Mutating a nanobody against a Bacteroidales barstar-domain protein

The target, a barstar (barnase inhibitor) domain-containing protein: MIFEIRREILGCELQNYDKRKTRFVFIGPDLTDKHSLLKIISDELGFPDYFGFNWDALDECLRDLHWLTENYVVFVINEKNRILSKEPIGQKNVFFSCLNDASDFWDNINDALESRALLSDLVFDVYYVED

The starting nanobody: QVQLQESGGGLVQPGGSLRLSCAASGRFSSRYTTSWFRQAPGKEREFVATALWGFDYQFYADSVQGRFTVSRDNAKNTVYLQMNSLKPEDTAVYYCAIILMDNRGRYTYYWGQGTQVTVSS

Structure prediction before any mutation:
């Protein structure tokens, strides 16, 4: 699910997650280029060695995540307008689309069930921290 | 019940430094996220910095970024605000706060009493 939240409020929301079952990924303005951003995400989420360091590869990995043992993936995006500052203007929008699409995918993973068994119980939450 | 007490304020020249402390007492768990706010005379209380509980991540207002550092000592149940390169515009009462969510999903702010910081020649 996608959230917009104030900096002083975020802490009490993050405390609702069981840290033993949750992967947290913090993204901030120190991530100025595409490779650095994708490297952090890959490292924090344990992407396979074949990860290609491009947006299509990111989209595929965020819809897979089968290697995770945790039930929750939580992105925290600090100062979203200042990330990827060394990249062309449209690159931020592609990144945010990857996150928003992943969140929508996992929110709806079980909607077309023809059986009563869940396909997945993974939760993919994104917090955009407001200034 | 949790009580918050700020300390370390005072009078300092422009370019100087101060370290503020926010000590929690009572039946306090070190599991609370603590934020710093400030209020100058005639202005609204504004956000300064947050030290997230359980993460190595901090947030700062643009006006203090690179000059102020927030830190935590869990053994002392104390959060610090190191203020460097102080400017007259930093003159304010500084408050620490804990924000909690109630059963209805409403946020409640619990404030300390505040400590005065005055930056003047």
């Amino acid at each position: 699910m996608i959230f917009e939240i104030r900096r002083e409020i975020l802490g009490c929301e993050l405390q609702n997650y069981d840290k033993r079952k949750t992967r947290f990924v913090f993204i901030g303005p120190d991530l100025t280029d595409k490779h650095s951003l994708l490297k952090i995400i890959s490292d924090e989420l344990g992407f396979p060695d074949y990860f290609g360091f491009n947006w299509d590869a990111l989209d595929e990995c965020l819809r897979d995540l089968h290697w995770l043992t945790e039930n929750y993936v939580v992105f925290v995006i600090n100062e979203k307008n200042r990330i990827l500052s060394k990249e062309p203007i449209g690159q931020k929008n592609v990144f945010f689309s990857c996150l928003n699409d992943a969140s929508d995918f996992w929110d709806n993973i079980n909607d077309a069930l023809e059986s009563r068994a869940l396909l997945s119980d993974l939760v993919f939450d994104v917090y955009y921290v407001e200034d | 019940q949790v009580q918050l007490q700020e300390s370390g304020g005072g009078l300092v020249q422009p370019g100087g430094s101060l370290r503020l402390s926010c000590a929690a007492s009572g039946r306090f768990s070190s599991r609370y996220t603590t934020s710093w706010f400030r209020q100058a005379p005639g202005k609204e209380r504004e956000f300064v910095a947050t030290a997230l509980w359980g993460f190595d991540y901090q947030f700062y207002a643009d006006s203090v970024q690179g000059r102020f550092t927030v830190s935590r000592d869990n053994a002392k149940n104390t959060v610090y605000l190191q203020m460097n390169s102080l400017k007259p515009e930093d003159t304010a009462v500084y408050y620490c706060a804990i924000i909690l969510m109630d059963n209805r999903g409403r946020y409640t702010y619990y404030w300390g009493q505040g400590t005065q910081v005055t930056v003047s020649s």

The site spans the target's Arg6 to Lys19, a partly helical stretch, and strand residues including Phe24, Phe26, Asn78 and Val129. Numbering is sequential along each chain, not by an antibody scheme. All structures and binding changes here are computed predictions, not observations. Each trial mutates the current lead, initially the starting nanobody.

1. What does Y109Q do in CDR3? Result: predicted affinity is much lower. The binder's Tyr109 packs against target Glu8 and Ile9 and hydrogen-bonds to Glu8, whereas the mutant has no reliable pose. Glutamine can hydrogen-bond too, so the missing ring probably matters.

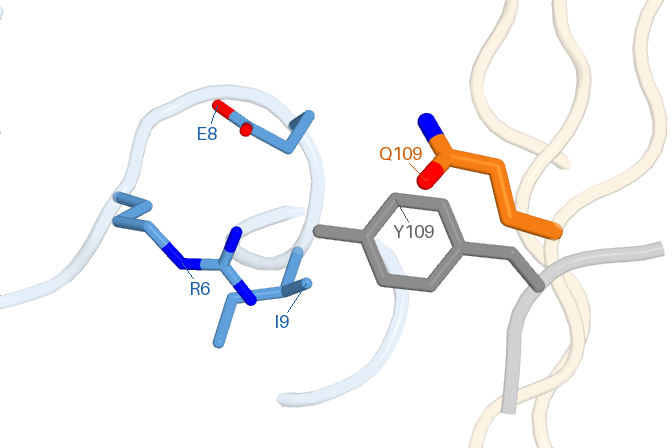
Y109Q near target Arg6, Glu8 and Ile9, with the old side chain gray, the new orange and the target blue. Each close-up shows one of several predicted models, with close polar atoms joined by dashes; the description keeps to bonds found in a majority of the models.

2. How does I99N, also in CDR3, fare? Result: computed binding drops sharply. The binder's Ile99 rests against target Glu8 and Ile9; with asparagine, the complex cannot be modelled confidently. A polar amide likely suits this packing role poorly.

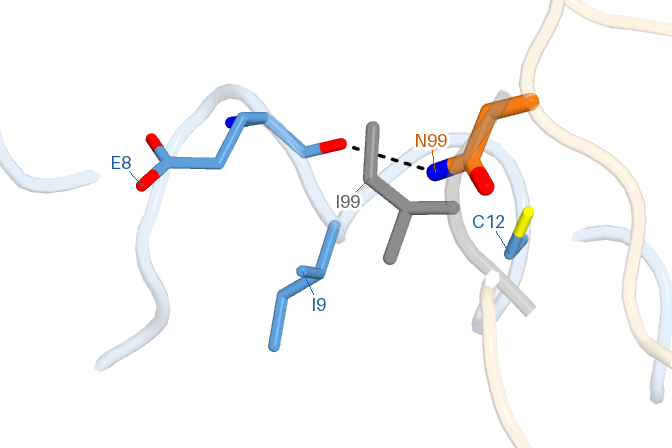
I99N beside target Glu8, Ile9 and Cys12.

3. What follows from L52N in CDR2? Result: the mutant is expected to be a far weaker binder. Its pose is uncertain, but the original leucine touches target Leu10 and Phe26, a greasy surface that would offer an amide little.

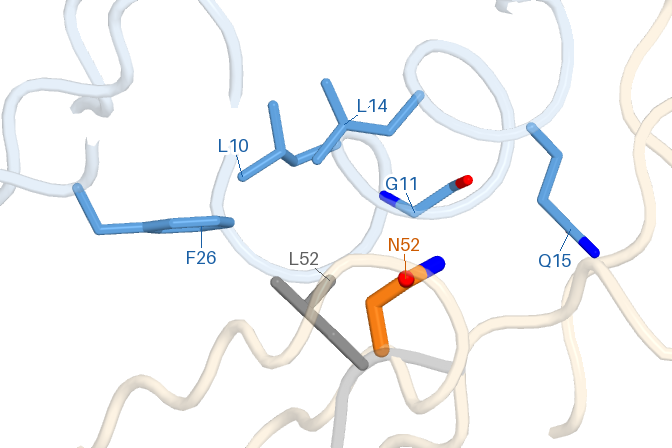
L52N, overlaid on the earlier pose, near target Leu10 and Phe26.

4. What about F59W in CDR2? Result: predicted affinity is lower. Tryptophan meets the same target residues as phenylalanine: Arg7, Leu10, Asn78 and Val129. The contacts do not explain the loss, though the larger ring may fit less comfortably.

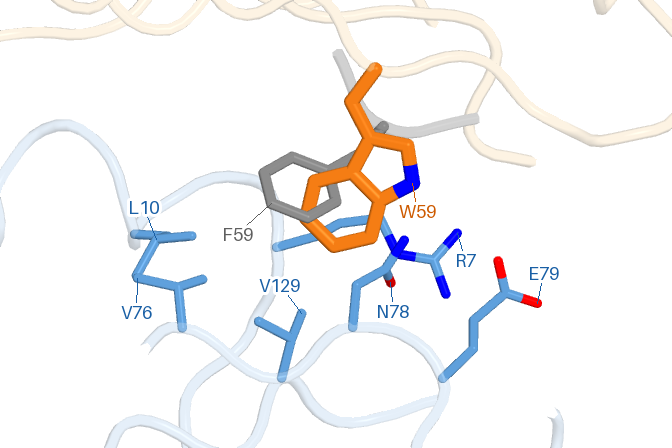
F59W among target Arg7, Leu10, Asn78 and Val129.

5. How does R31P in CDR1 compare? Result: computed binding goes up, and this becomes the current lead. Arginine's backbone hydrogen bond to target Gln15 gives way to proline packing against Cys12 and Gln15. The compact ring may nestle against the helix while stiffening the binder's loop.

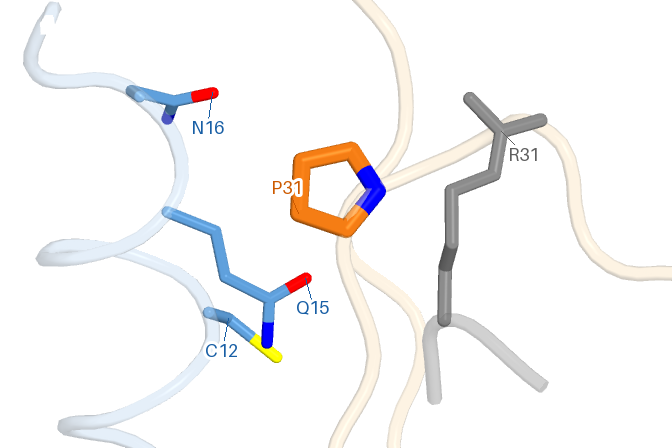
R31P near target Cys12, Gln15 and Asn16, with the old binder overlaid on the new pose.

6. What happens with S30G, W53K and M101Q, one in each CDR? Result: predicted affinity is higher, and all three carry forward. The binder's Met101 only grazes the target helix, while Gln101 packs on Cys12 and hydrogen-bonds to Glu13 and Asn16. Binder positions 30 and 53 go from no steady contact to brushing target Gln15. The new hydrogen bonds are a plausible cause, but no mutation is tested alone.

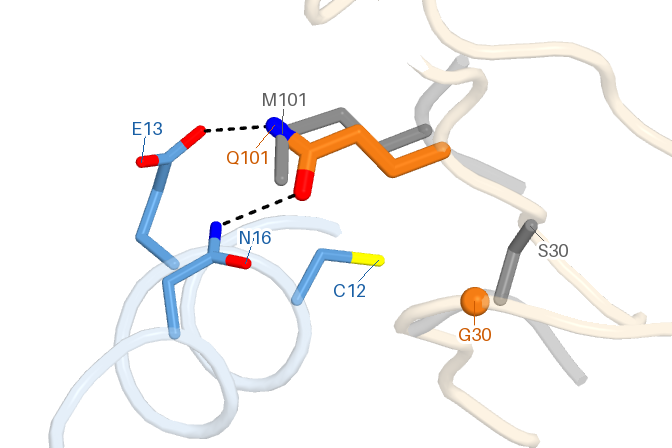
M101Q and S30G, with target Cys12, Glu13 and Asn16.

7. What do G30T, G54P and Y57F do together? Result: computed binding falls steeply. Lacking tyrosine's hydroxyl, the binder's Phe57 still touches target Phe26 but loses the hydrogen bond to Asn78. Binder Pro54 trades a backbone hydrogen bond to target Lys19 for packing, and neighboring Phe55 loses contact with that lysine. Binder Thr30 makes no steady contact. Either lost bond could contribute.

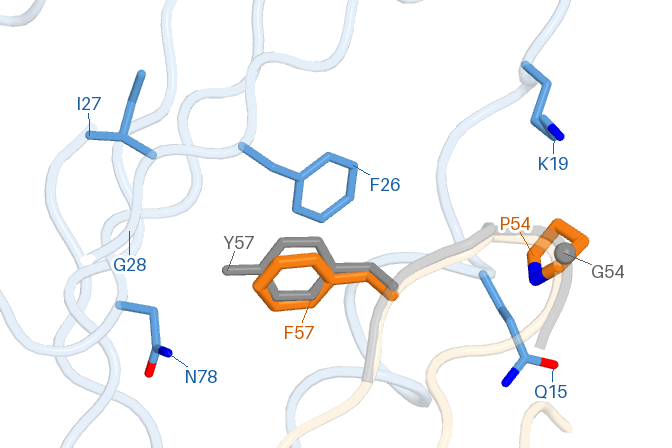
Y57F and G54P, with target Lys19, Phe26 and Asn78.

8. How does L52R fare? Result: predicted affinity is far lower, and the current lead stands. No dependable pose emerges. Arginine brings length and charge to where leucine meets target Leu10 and Phe26, suggesting, as asparagine does, that this spot prefers a nonpolar side chain.

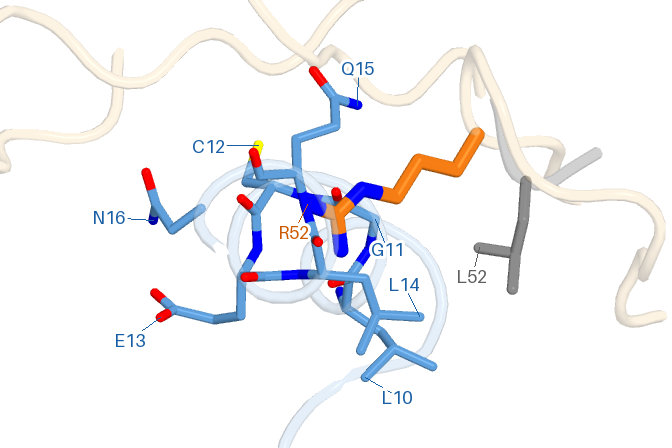
L52R, overlaid on the earlier pose, near target Leu10, Leu14 and Gln15.

9. What comes of P31K, F59M and Y107I? Result: this variant is expected to be a weaker binder. In CDR3, Ile107 keeps target Ile9 but loses tyrosine's contact with Cys12 and hydrogen bond to Glu13. Binder Lys31 gives up target Cys12 and gains a hydrogen bond to Asn16, while Met59 keeps phenylalanine's partners. Binder Thr33 also loses its bond to the backbone of target Glu8. These losses may outweigh the gains.

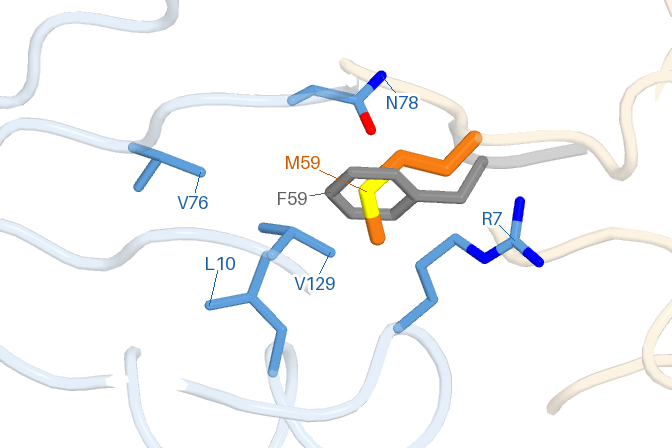
F59M among target Arg7, Leu10, Asn78 and Val129.

10. What is the effect of L52T, Y107K and Y109H? Result: computed binding goes down a long way, with no trustworthy pose. The mutations remove the leucine against target Leu10 and Phe26, and the tyrosines that hydrogen-bond to target Glu13, Arg6 and Glu8. Lysine might seem a natural partner for glutamate, but its own effect cannot be separated here.

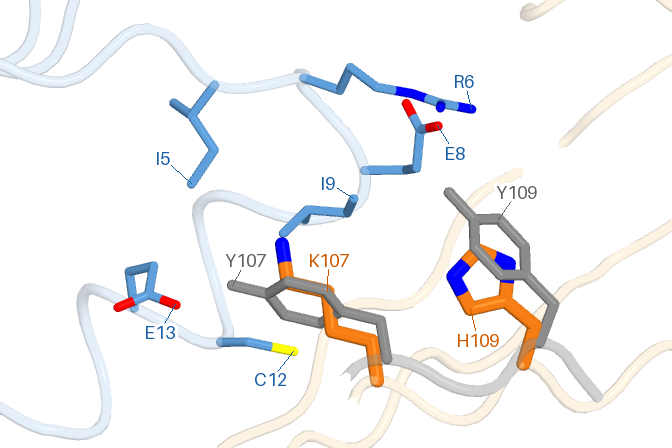
Y107K and Y109H, overlaid on the earlier pose, with target Arg6, Glu8, Ile9 and Glu13.

11. How do T33N and T34M in CDR1 work with G54D? Result: predicted affinity is higher, making this the current lead. The binder's Asp54 replaces glycine's backbone hydrogen bond with packing and a salt bridge to target Lys19. Binder Asn33 keeps threonine's bond to the backbone of target Glu8 but sheds its packing, and position 34 stays out of contact. Binder Tyr57, Ile99 and Tyr107 also gain packing. The charge pair is an appealing explanation, though not an isolated one.

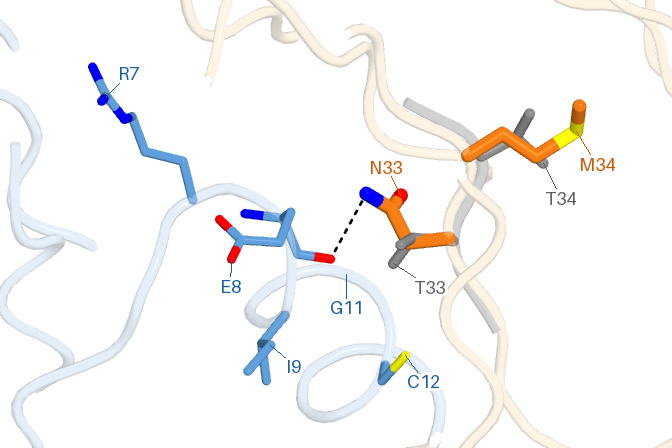
T33N and T34M, with target Glu8, Gly11 and Cys12.

12. What does T50L do in CDR2? Result: computed binding goes down. Threonine skims target Arg7, and leucine only skims Arg7 and Glu8. Elsewhere, binder Asn33 and Tyr109 lose hydrogen bonds to target Glu8 and Arg6, respectively, and binder Tyr107 packs less. The extra bulk may unsettle its neighbors.

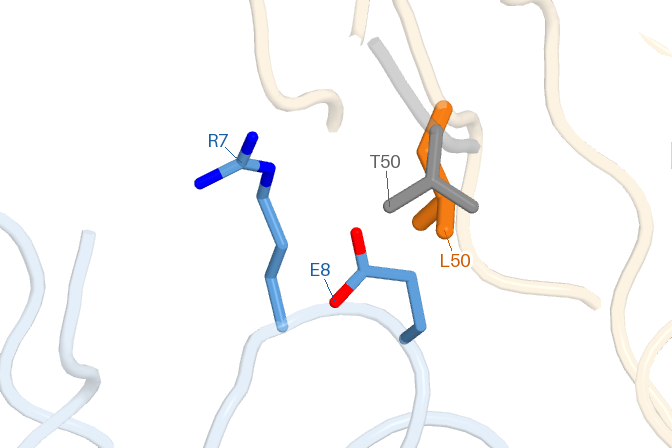
T50L near target Arg7 and Glu8.

13. What if the reversions P31R and K53W accompany I99V? Result: a weaker binder is expected. Binder Arg31 exchanges proline's packing for a backbone hydrogen bond to target Gln15, while binder Tyr32 loses its own. Binder Asn33 shifts its bond from target Glu8 to Gly11. The binder's Trp53 and Val99 keep their predecessors' contacts. Losing proline fits trial 5, but the other mutations may contribute.

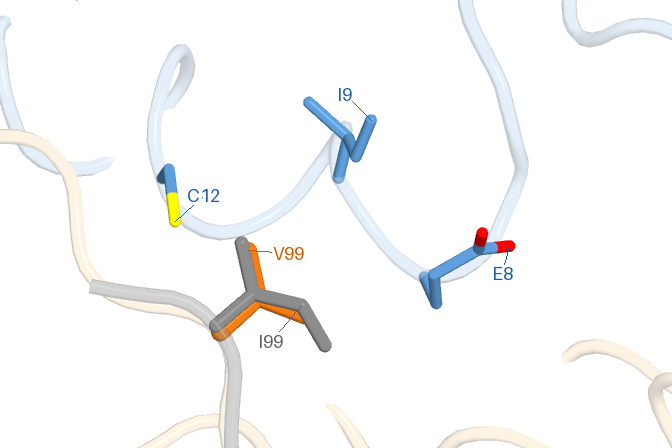
I99V beside target Glu8, Ile9 and Cys12.

14. Where do P31H, Y57L and F59L lead? Result: predicted affinity is lower. Binder Leu57 loses target Asn78, Leu59 loses target Leu10 and Val129, and Leu52 slips off target Phe26. The binder's His31 hydrogen-bonds to target Gln15 and Asn16 but leaves Cys12. The new leucines apparently cover this surface less well than the aromatic rings.

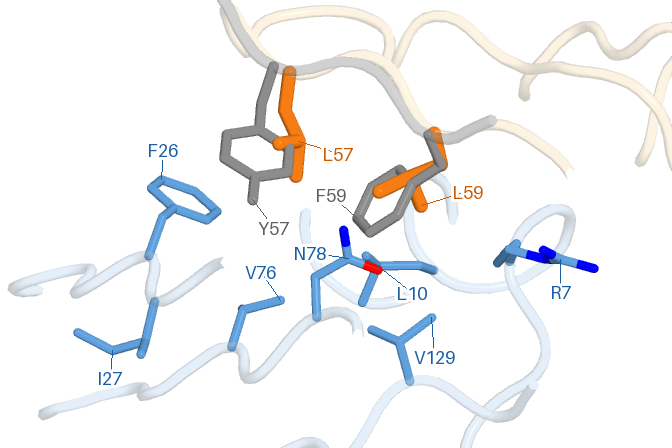
F59L and Y57L, with target Leu10, Phe26, Asn78 and Val129.

15. What happens with F59E, Q101T and Y107W? Result: computed binding drops sharply. Binder Glu59 hydrogen-bonds to target Asn78, which binder Tyr57 no longer does, and gives up target Leu10 and Val129. The shorter Thr101 in the binder loses all of glutamine's steady contacts, while Trp107 retains tyrosine's. That points toward positions 59 and 101, without separating them.

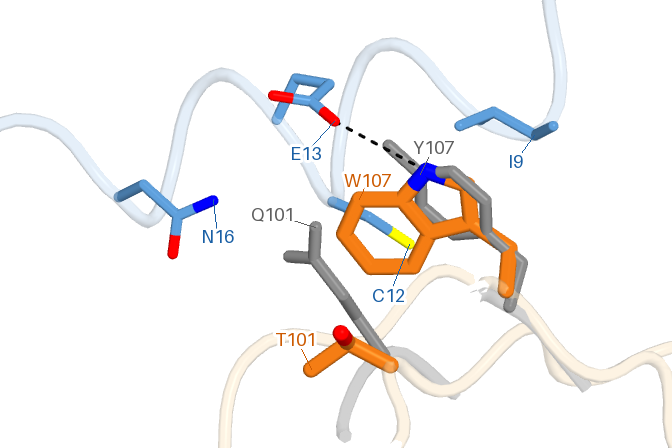
Y107W and Q101T, with target Ile9, Cys12, Glu13 and Asn16.

16. How do K53R, Y57T and Q101I compare? Result: the variant is expected to be a much weaker binder. Binder Arg53 gains a hydrogen bond to target Gln15, but Thr57 no longer reaches target Asn78. Binder Ile101 still packs on target Cys12, yet its hydrocarbon side chain cannot hydrogen-bond to Glu13 or Asn16. The lost polar contacts probably outweigh the gain.

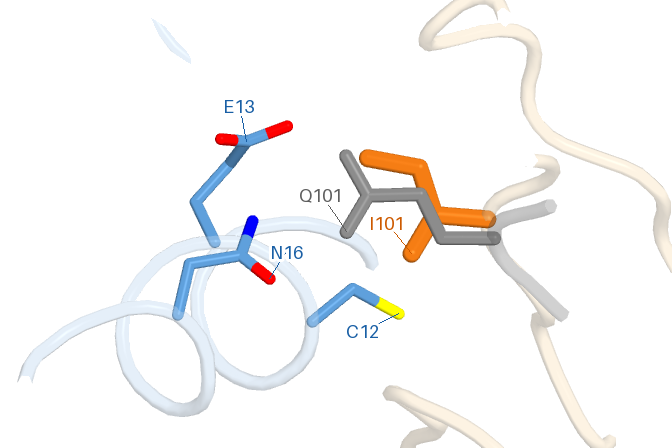
Q101I beside target Cys12, Glu13 and Asn16.

The best design is the lead from trial 11, carrying S30G, R31P, T33N, T34M, W53K, G54D and M101Q. Its interface is modelled confidently, and its predicted affinity is far higher than the starting nanobody's.

Its sequence: QVQLQESGGGLVQPGGSLRLSCAASGRFSGPYNMSWFRQAPGKEREFVATALKDFDYQFYADSVQGRFTVSRDNAKNTVYLQMNSLKPEDTAVYYCAIILQDNRGRYTYYWGQGTQVTVSS

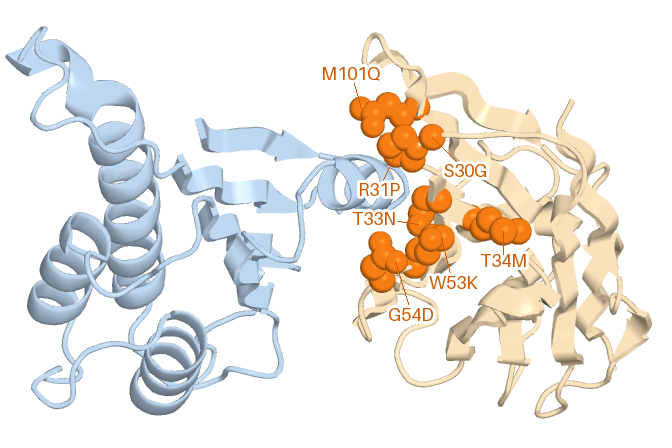
The final complex, with the target pale blue, the binder pale orange and the mutated side chains as orange spheres.

What does this target want? The predictions favor nonpolar packing from the binder's CDR2: Leu52 and Phe55 against target Phe26, and Phe59 across target Arg7, Leu10, Asn78 and Val129, though position 55 is never varied. Near target Glu8 and Cys12, they favor binder Ile99, with Tyr109 bonding to target Arg6 and Glu8, and Pro31 against target Cys12 and Gln15.

With less certainty, because these positions change only in combinations, they favor matched polar partners: binder Asp54 for target Lys19, Tyr57 for target Asn78, Gln101 for target Glu13 and Asn16, and Tyr107 for target Glu13. They argue against polar side chains at binder positions 52 and 99, glutamine at 109, extra bulk at 50 and 59, and giving up established packing for a new hydrogen bond.